# Fitting a minibinder to a streptococcal metallo-endopeptidase

A site that mixes oily and charged side chains poses a chemical problem: a binder must cover the nonpolar surface without burying polar groups that have no partner. The ImmA/IrrE family metallo-endopeptidase of Streptococcus hyointestinalis presents such a site, with leucines and a phenylalanine on its strands, and lysine, arginine and acidic residues nearby.

The target sequence, which may be one domain of the protein: MRKLKELSEEIKKLGITILYTDLPKSKGRHLDEDNLKVIFLDKSMDELTTINVLLHEFEHFKKEHRFNALASANYYYKLEAEAEKGRISYDIKHYTSSTPKEYWNTHQFLKHFNIDSRFEGYVDEEFKKLK

The starting 94-residue helical minibinder: SLQEEFIEVLRNMARDPRRAIERLKELEERNKDDPMRQEAIEIAIGLLKDVLRDPDDKDRVKLLQIIVITLLALVGGIPPAIKEELYEIVRNAN

All structures and binding effects here are computed rather than measured, and they may be mistaken. Each round changes the binder and compares the variant with the running best, initially the starting design.

## Round 1: E39K, K62E

What happens when a charge is reversed on each of helices 3 and 4?

Predicted affinity falls, and the changes are dropped. Binder E39 forms a salt bridge with target R29 and hydrogen bonds with target K25 and S26, while binder K62 bonds to target T17. The variant cannot be placed reliably. Lysine at 39 plausibly repels the positive K25 and R29, although K62E may contribute.

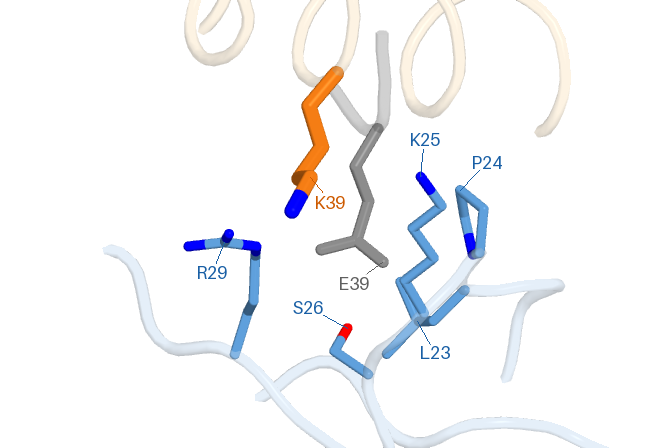
E39K near target L23, P24, K25, S26 and R29, with the old side chain gray, the new one orange and target residues blue. These views use one predicted model apiece and draw its polar contacts as dashes; the text goes by what most predictions agree on, which may be fewer bonds.

## Round 2: V75L

Does a longer nonpolar side chain in the loop after helix 4 matter?

Predicted affinity is essentially unchanged, so V75 stays. Neither valine nor leucine keeps in contact with the target, which probably explains the indifference.

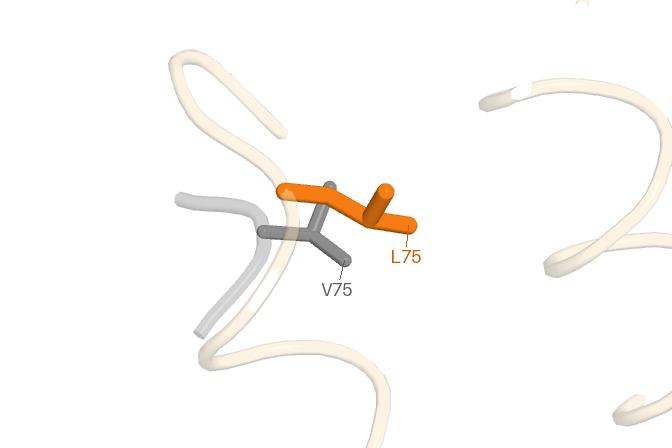
V75L, with no target residue close enough to draw.

## Round 3: E39S, I43Y, I66L, Y87W

How do changes spread over helices 3, 4 and 5 fare?

The variant ranks far lower and is discarded. Binder I43 lies against target L23 and F40, and binder I66 against target V38 and F40. Tyrosine may be too bulky for this nonpolar patch, but the bonds of binder E39 and Y87 are also at stake. With no dependable model of the complex, the cause stays open.

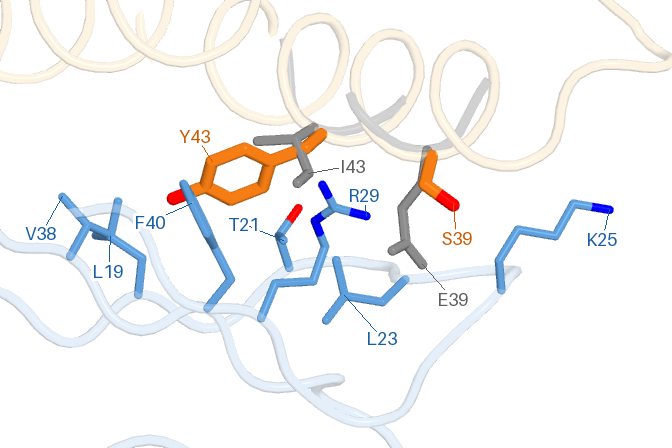
E39S and I43Y, laid onto the earlier pose, near target L23, K25, R29 and F40.

## Round 4: I43W, K62N, Q65Y, L74D

What about tryptophan on helix 3 with new polar groups on helix 4?

This design is predicted to bind much worse and is set aside. Binder Q65 only grazes target L36, and binder L74 has no lasting contact. Crowding where I43 meets target L23 and F40, or loss of K62's bond to target T17, seems more suspect, though the variant's placement is too uncertain to tell.

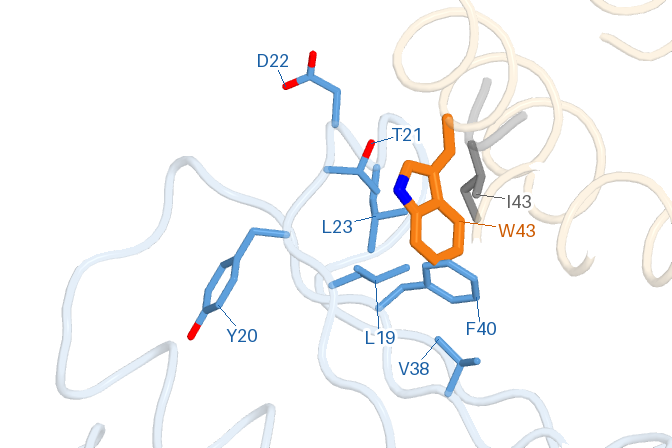
I43W, laid onto the earlier pose, near target L19, T21, L23 and F40.

## Round 5: Q65E, A73G

Does helix 4 respond to an added charge and a lost methyl group?

The ranking holds steady, and neither change is kept. Binder E65 brushes target L36 just as glutamine does, and position 73 remains out of contact. Binder Q38 newly rests against target K25, with no evident benefit.

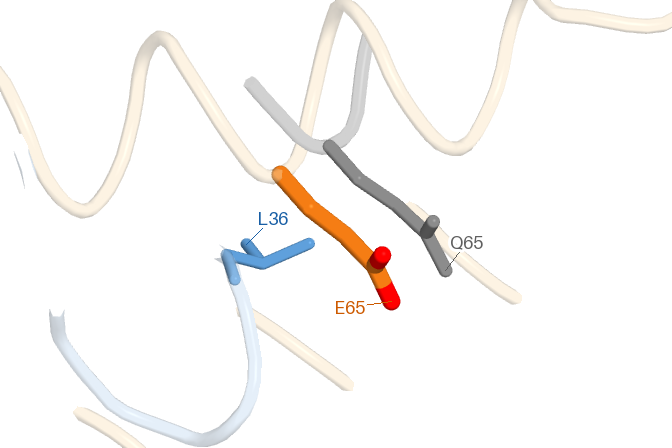
Q65E beside target L36.

## Round 6: Q65W, L74M

What do tryptophan and methionine do on helix 4?

Predicted affinity stays about level, leaving the running best in place. Binder W65 gains a hydrogen bond to target D34 while binder Y87 loses its own, so one donor may simply replace another. Binder M74 only just reaches target R29.

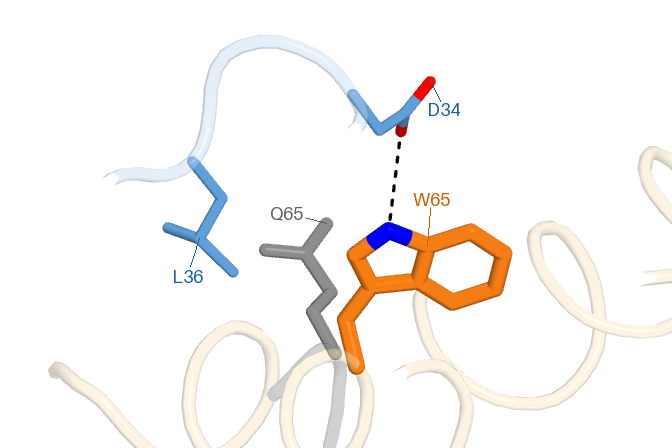
Q65W near target D34 and L36.

## Round 7: I69T, A73S

How does helix 4 fare with a pair of small hydroxyl-bearing residues?

Predicted affinity rises, and this becomes the running best. Binder T69 keeps isoleucine's contacts with target L31, E33 and L36, and binder S73 now skims target L31, N68 and A69. Binder M36 also gains a backbone hydrogen bond to target R29. More polar side chains may suit the neighbourhood of the acidic E33, but neither change is tested alone.

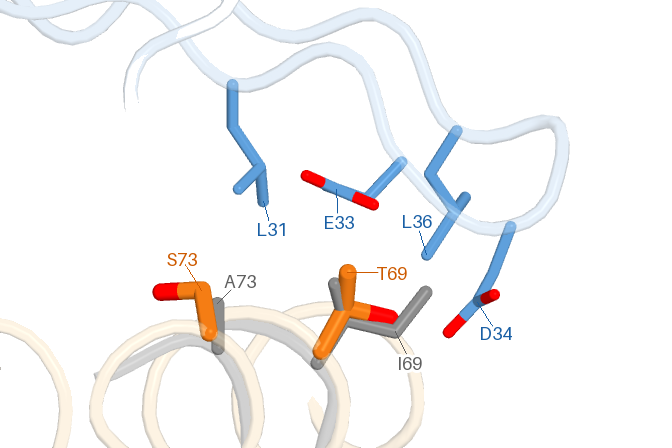
I69T and A73S near target L31, E33, D34 and L36.

## Round 8: M36G, K58P, Q65G, T69P

What follows from putting glycines and prolines into helices 3 and 4?

The variant ranks about the same and is not adopted. Binder position 36 gives up its bond to target R29 and its contact with target Y76. Binder P69 still covers target L31 and L36, though no longer E33, while positions 58 and 65 have little contact to lose. The contacts do not explain why these losses cost so little.

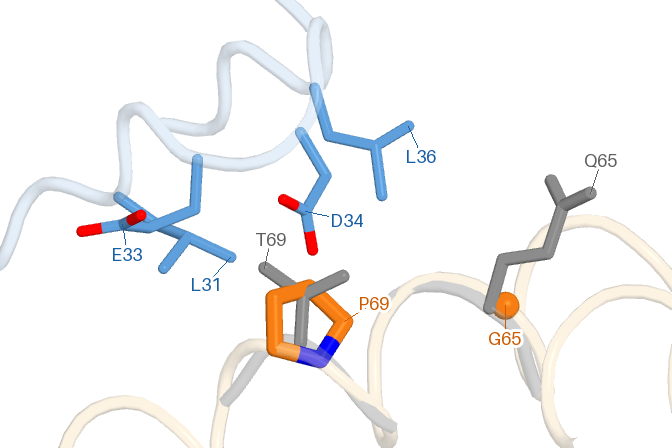
T69P and Q65G near target L31, E33, D34 and L36.

## Round 9: A40I, L47F, Q65Y, Y87E

What is the effect of enlarging side chains on helices 3 and 4 and adding an acid to helix 5?

By the model, this variant is far less likely to bind, and it is dropped. No trustworthy arrangement emerges. Binder A40 and L47 lightly touch target R29 and L19, respectively, so larger replacements could crowd them. Glutamate at 87 would also face the like-charged target D34, which tyrosine hydrogen-bonds.

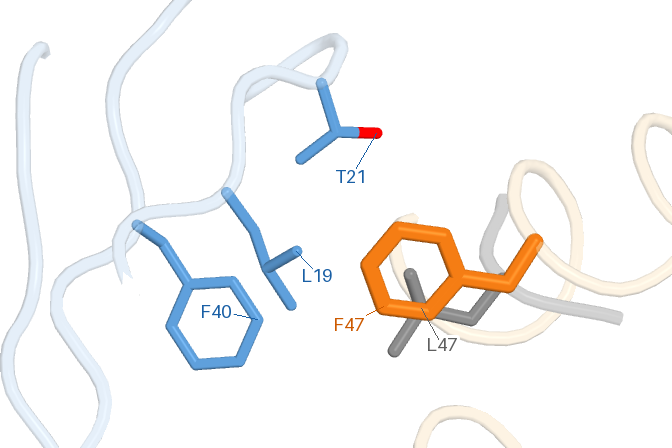
L47F near target L19, T21 and F40.

## Round 10: G76A, Y87G

What comes of adding a methyl group in the loop and removing a ring from helix 5?

Predicted affinity barely moves, and the running best stands. Binder position 76 still grazes target A69. Glycine at 87 forfeits the hydrogen bond to target D34, suggesting that this bond is dispensable here.

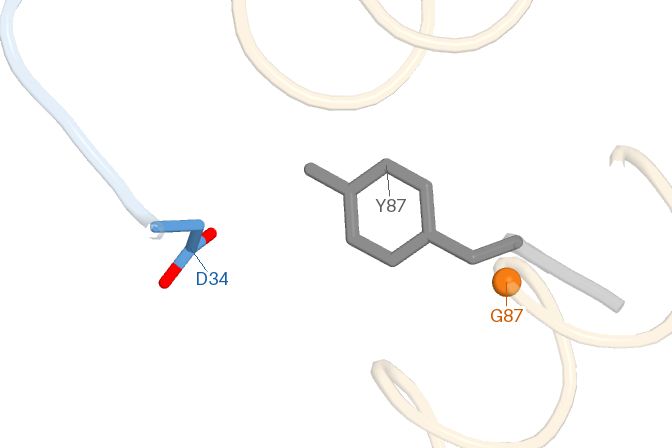
Y87G near target D34.

## Round 11: V75A

Does shortening the loop's valine make a difference?

The design ranks much as before, so V75 remains. A faint contact with target A69 disappears. At target R29, binder E39 regains close packing while binder M36 loses its backbone bond, perhaps an even trade.

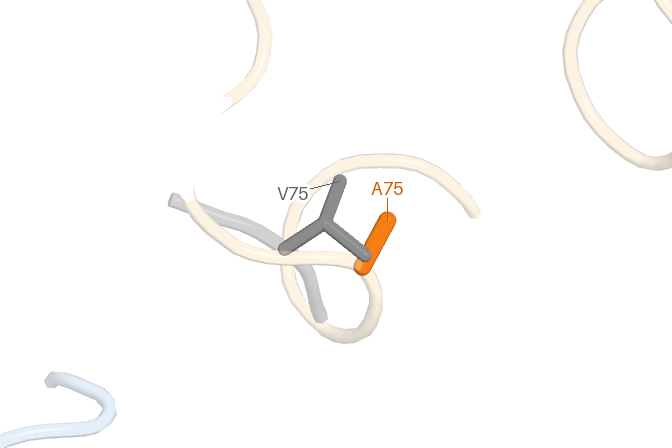
V75A, with no target residue near enough to show.

## Round 12: E42Q, K62R

How do conservative swaps on helices 3 and 4 compare?

The variant is predicted to bind about equally well and is not carried forward. Binder R62 preserves the hydrogen bond to target T17. Binder Q42 leaves target P24, and binder E39 loses hold of target K25, so those contacts appear to matter little in this design.

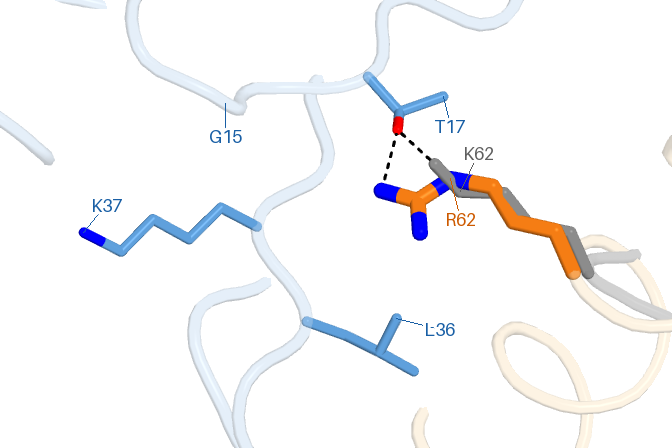
K62R near target G15, T17, L36 and K37.

## Round 13: R30Q, M36N, A40S, T69P

What do neutral polar residues on helices 2 and 3 do alongside proline on helix 4?

Predicted affinity increases, making this the running best. Binder S40 adds a hydrogen bond to target R29, and binder E39 and I43 now nestle against that arginine. Binder N36 only brushes it, P69 retains threonine's contacts, and Q30 stays clear of the target. Serine, a small acceptor, plausibly suits arginine's donor groups, but the gain belongs to the whole set.

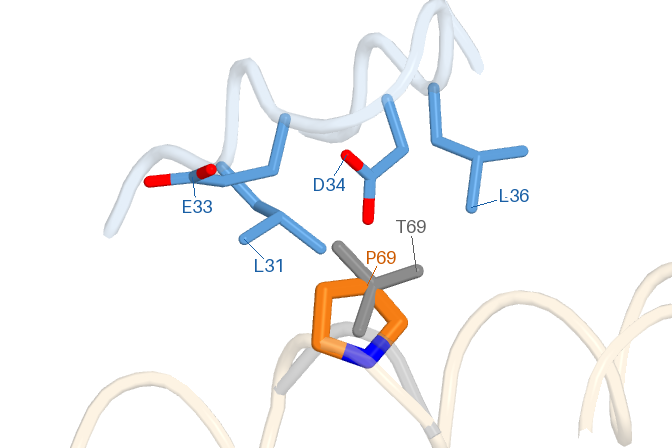
T69P beside target L31, E33, D34 and L36.

## Round 14: E42K, I43H, L63F, K83A

What happens when both charged and nonpolar positions change across helices 3 to 5?

Predicted affinity drops sharply, with no credible docked structure, and the changes are discarded. Histidine puts a polar ring where binder I43 meets target L23, R29 and F40, and lysine at 42 brings positive charge near target K25. L63F adds bulk at target L19, while K83A removes a salt bridge with target D34. Any of these could be responsible.

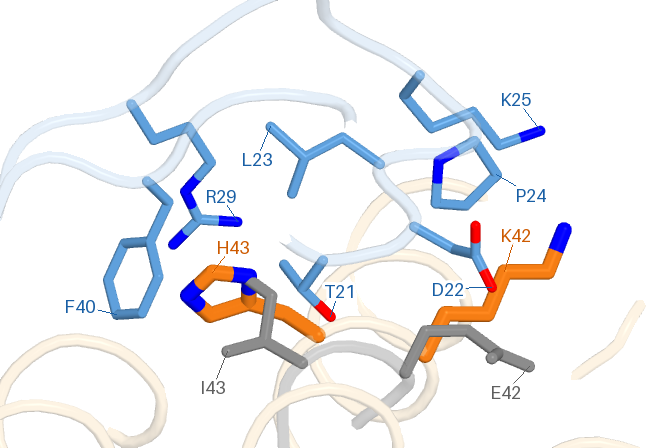
I43H and E42K, laid onto the earlier pose, near target L23, P24, K25, R29 and F40.

## Round 15: E39G

What does replacing this helix 3 glutamate with glycine do on its own?

The design is predicted to bind far better and becomes the running best. Binder E39's salt bridge with target R29 and its bonds to target K25 and S26 vanish, and binder K62 leaves target T17. In exchange, binder E28 pairs with target K25, P35 moves from K25 onto target Y76, and N36 makes a backbone bond to target R29. Removing the side chain apparently lets helix 3 settle into a better fit, worth more than glutamate's bonds.

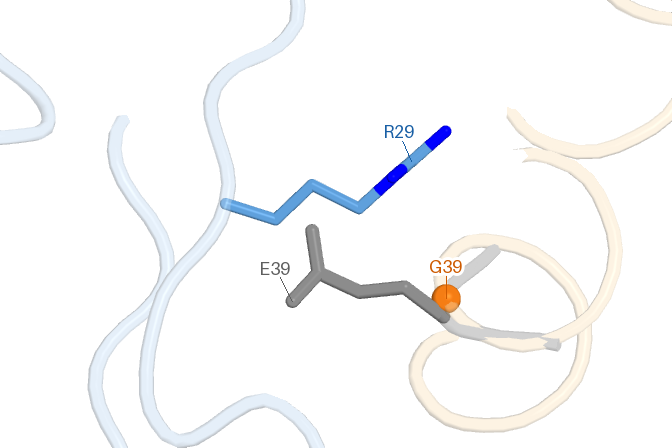
E39G near target R29, with the old binder laid onto the new pose.

## Round 16: G39E, S40A, Q65G, Y87K

How does restoring glutamate and alanine on helix 3 work with changes on helices 4 and 5?

The variant ranks much lower and is not kept. Binder E39 again bonds to target S26 and R29, and binder K87 pairs with target D34. However, the binder shifts, losing S40's hydrogen bond and the contacts that E28, P35 and N36 gained with glycine at 39. The new salt bridges apparently cannot make up for the altered seating.

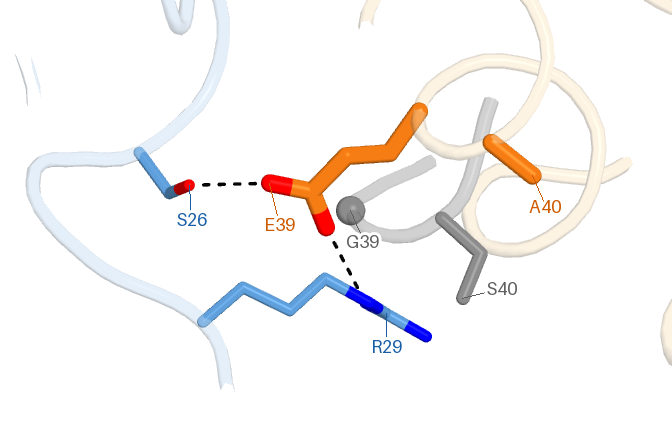
G39E and S40A near target S26 and R29.

## Round 17: G39Q, S40A

What about uncharged glutamine at 39, again with alanine at 40?

Predicted affinity decreases, so G39 and S40 stay. Binder Q39 hydrogen-bonds to target R29 and Y76, but binder S40's and N36's bonds to R29 disappear, as does E42's contact with target P24. A long side chain here may interfere even without a charge, although losing the serine could also explain the decline.

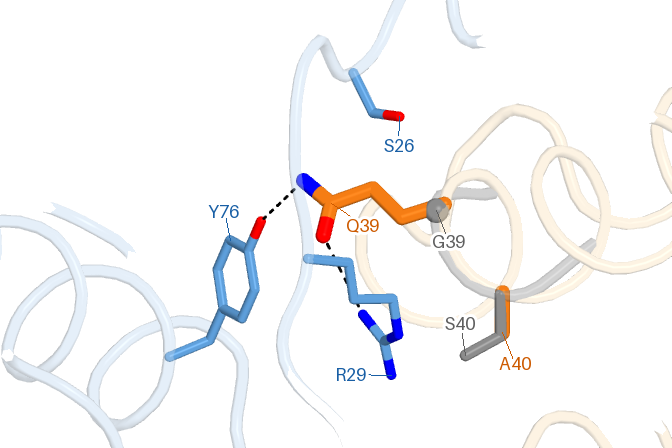
G39Q and S40A near target S26, R29 and Y76.

## Round 18: E28D, Q38R, S73A, V75Q

What results from changes on helices 2 to 4 and in the following loop?

The model finds binding less likely, and the running best stands. Binder D28 keeps the salt bridge with target K25, but binder R38 places a like charge beside that lysine. Binder A73 loses serine's contact with target E33 and its backbone bond to target A69, and Q75 is out of reach. Repulsion and the loosened contact at 73 are both plausible causes.

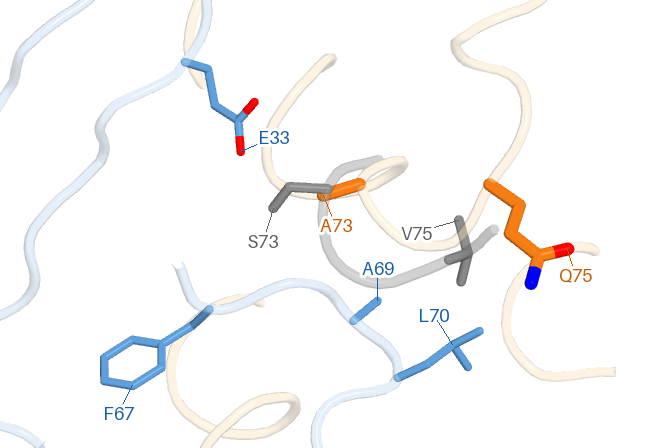
S73A and V75Q near target E33, F67, A69 and L70.

## Round 19: G76P

Does a rigid residue in the loop after helix 4 alter the prediction?

The ranking is practically unchanged, and G76 is retained. Binder P76 sits more fully against target A69 than glycine does, but this small contact brings no evident gain.

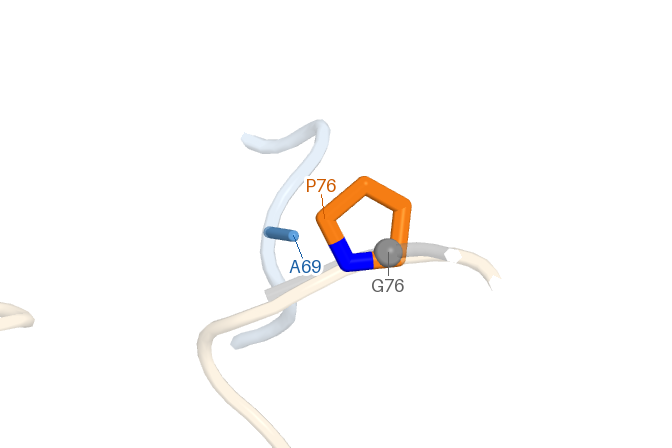
G76P beside target A69.

## What this target wants from a binder

The overall best design comes from round 15 and ranks far above the start. It carries R30Q, M36N, E39G, A40S, I69P and A73S.

Its sequence: SLQEEFIEVLRNMARDPRRAIERLKELEEQNKDDPNRQGSIEIAIGLLKDVLRDPDDKDRVKLLQIIVPTLLSLVGGIPPAIKEELYEIVRNAN

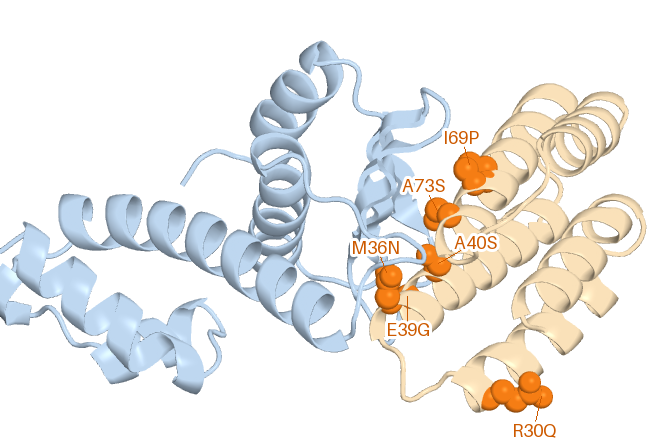
The final complex, with the target pale blue, the binder pale orange and side chains that differ from the start as orange spheres.

The predictions favor an interface built on binder helix 3. Glycine at 39 has the clearest support, since that change is tested alone. Around it, the polar N36 and small S40 hydrogen-bond to target R29, while P35 and N36 rest against target Y76. In the final model, binder E42 makes the bonds to target K25 and S26 that E39 originally supplied.

Aliphatic side chains cover the nonpolar patch, with binder I43 on target L23 and F40, and binder I66 on F40. On helix 4, compact residues are favored: P69 meets target L36, and S73 meets target E33 and A69. Opposite charges line the edges, pairing binder E28, D50, R53 and K83 with target K25, K43, D22 and D34, respectively. Binder positions 75 and 76 tolerate the substitutions tried, and Y87 seems optional.

The predictions argue against long side chains at binder position 39, even when they add bonds. Rings at 43 and added positive charge near target K25 and R29 also appear unfavorable, although those warnings rest on variants carrying several changes at once.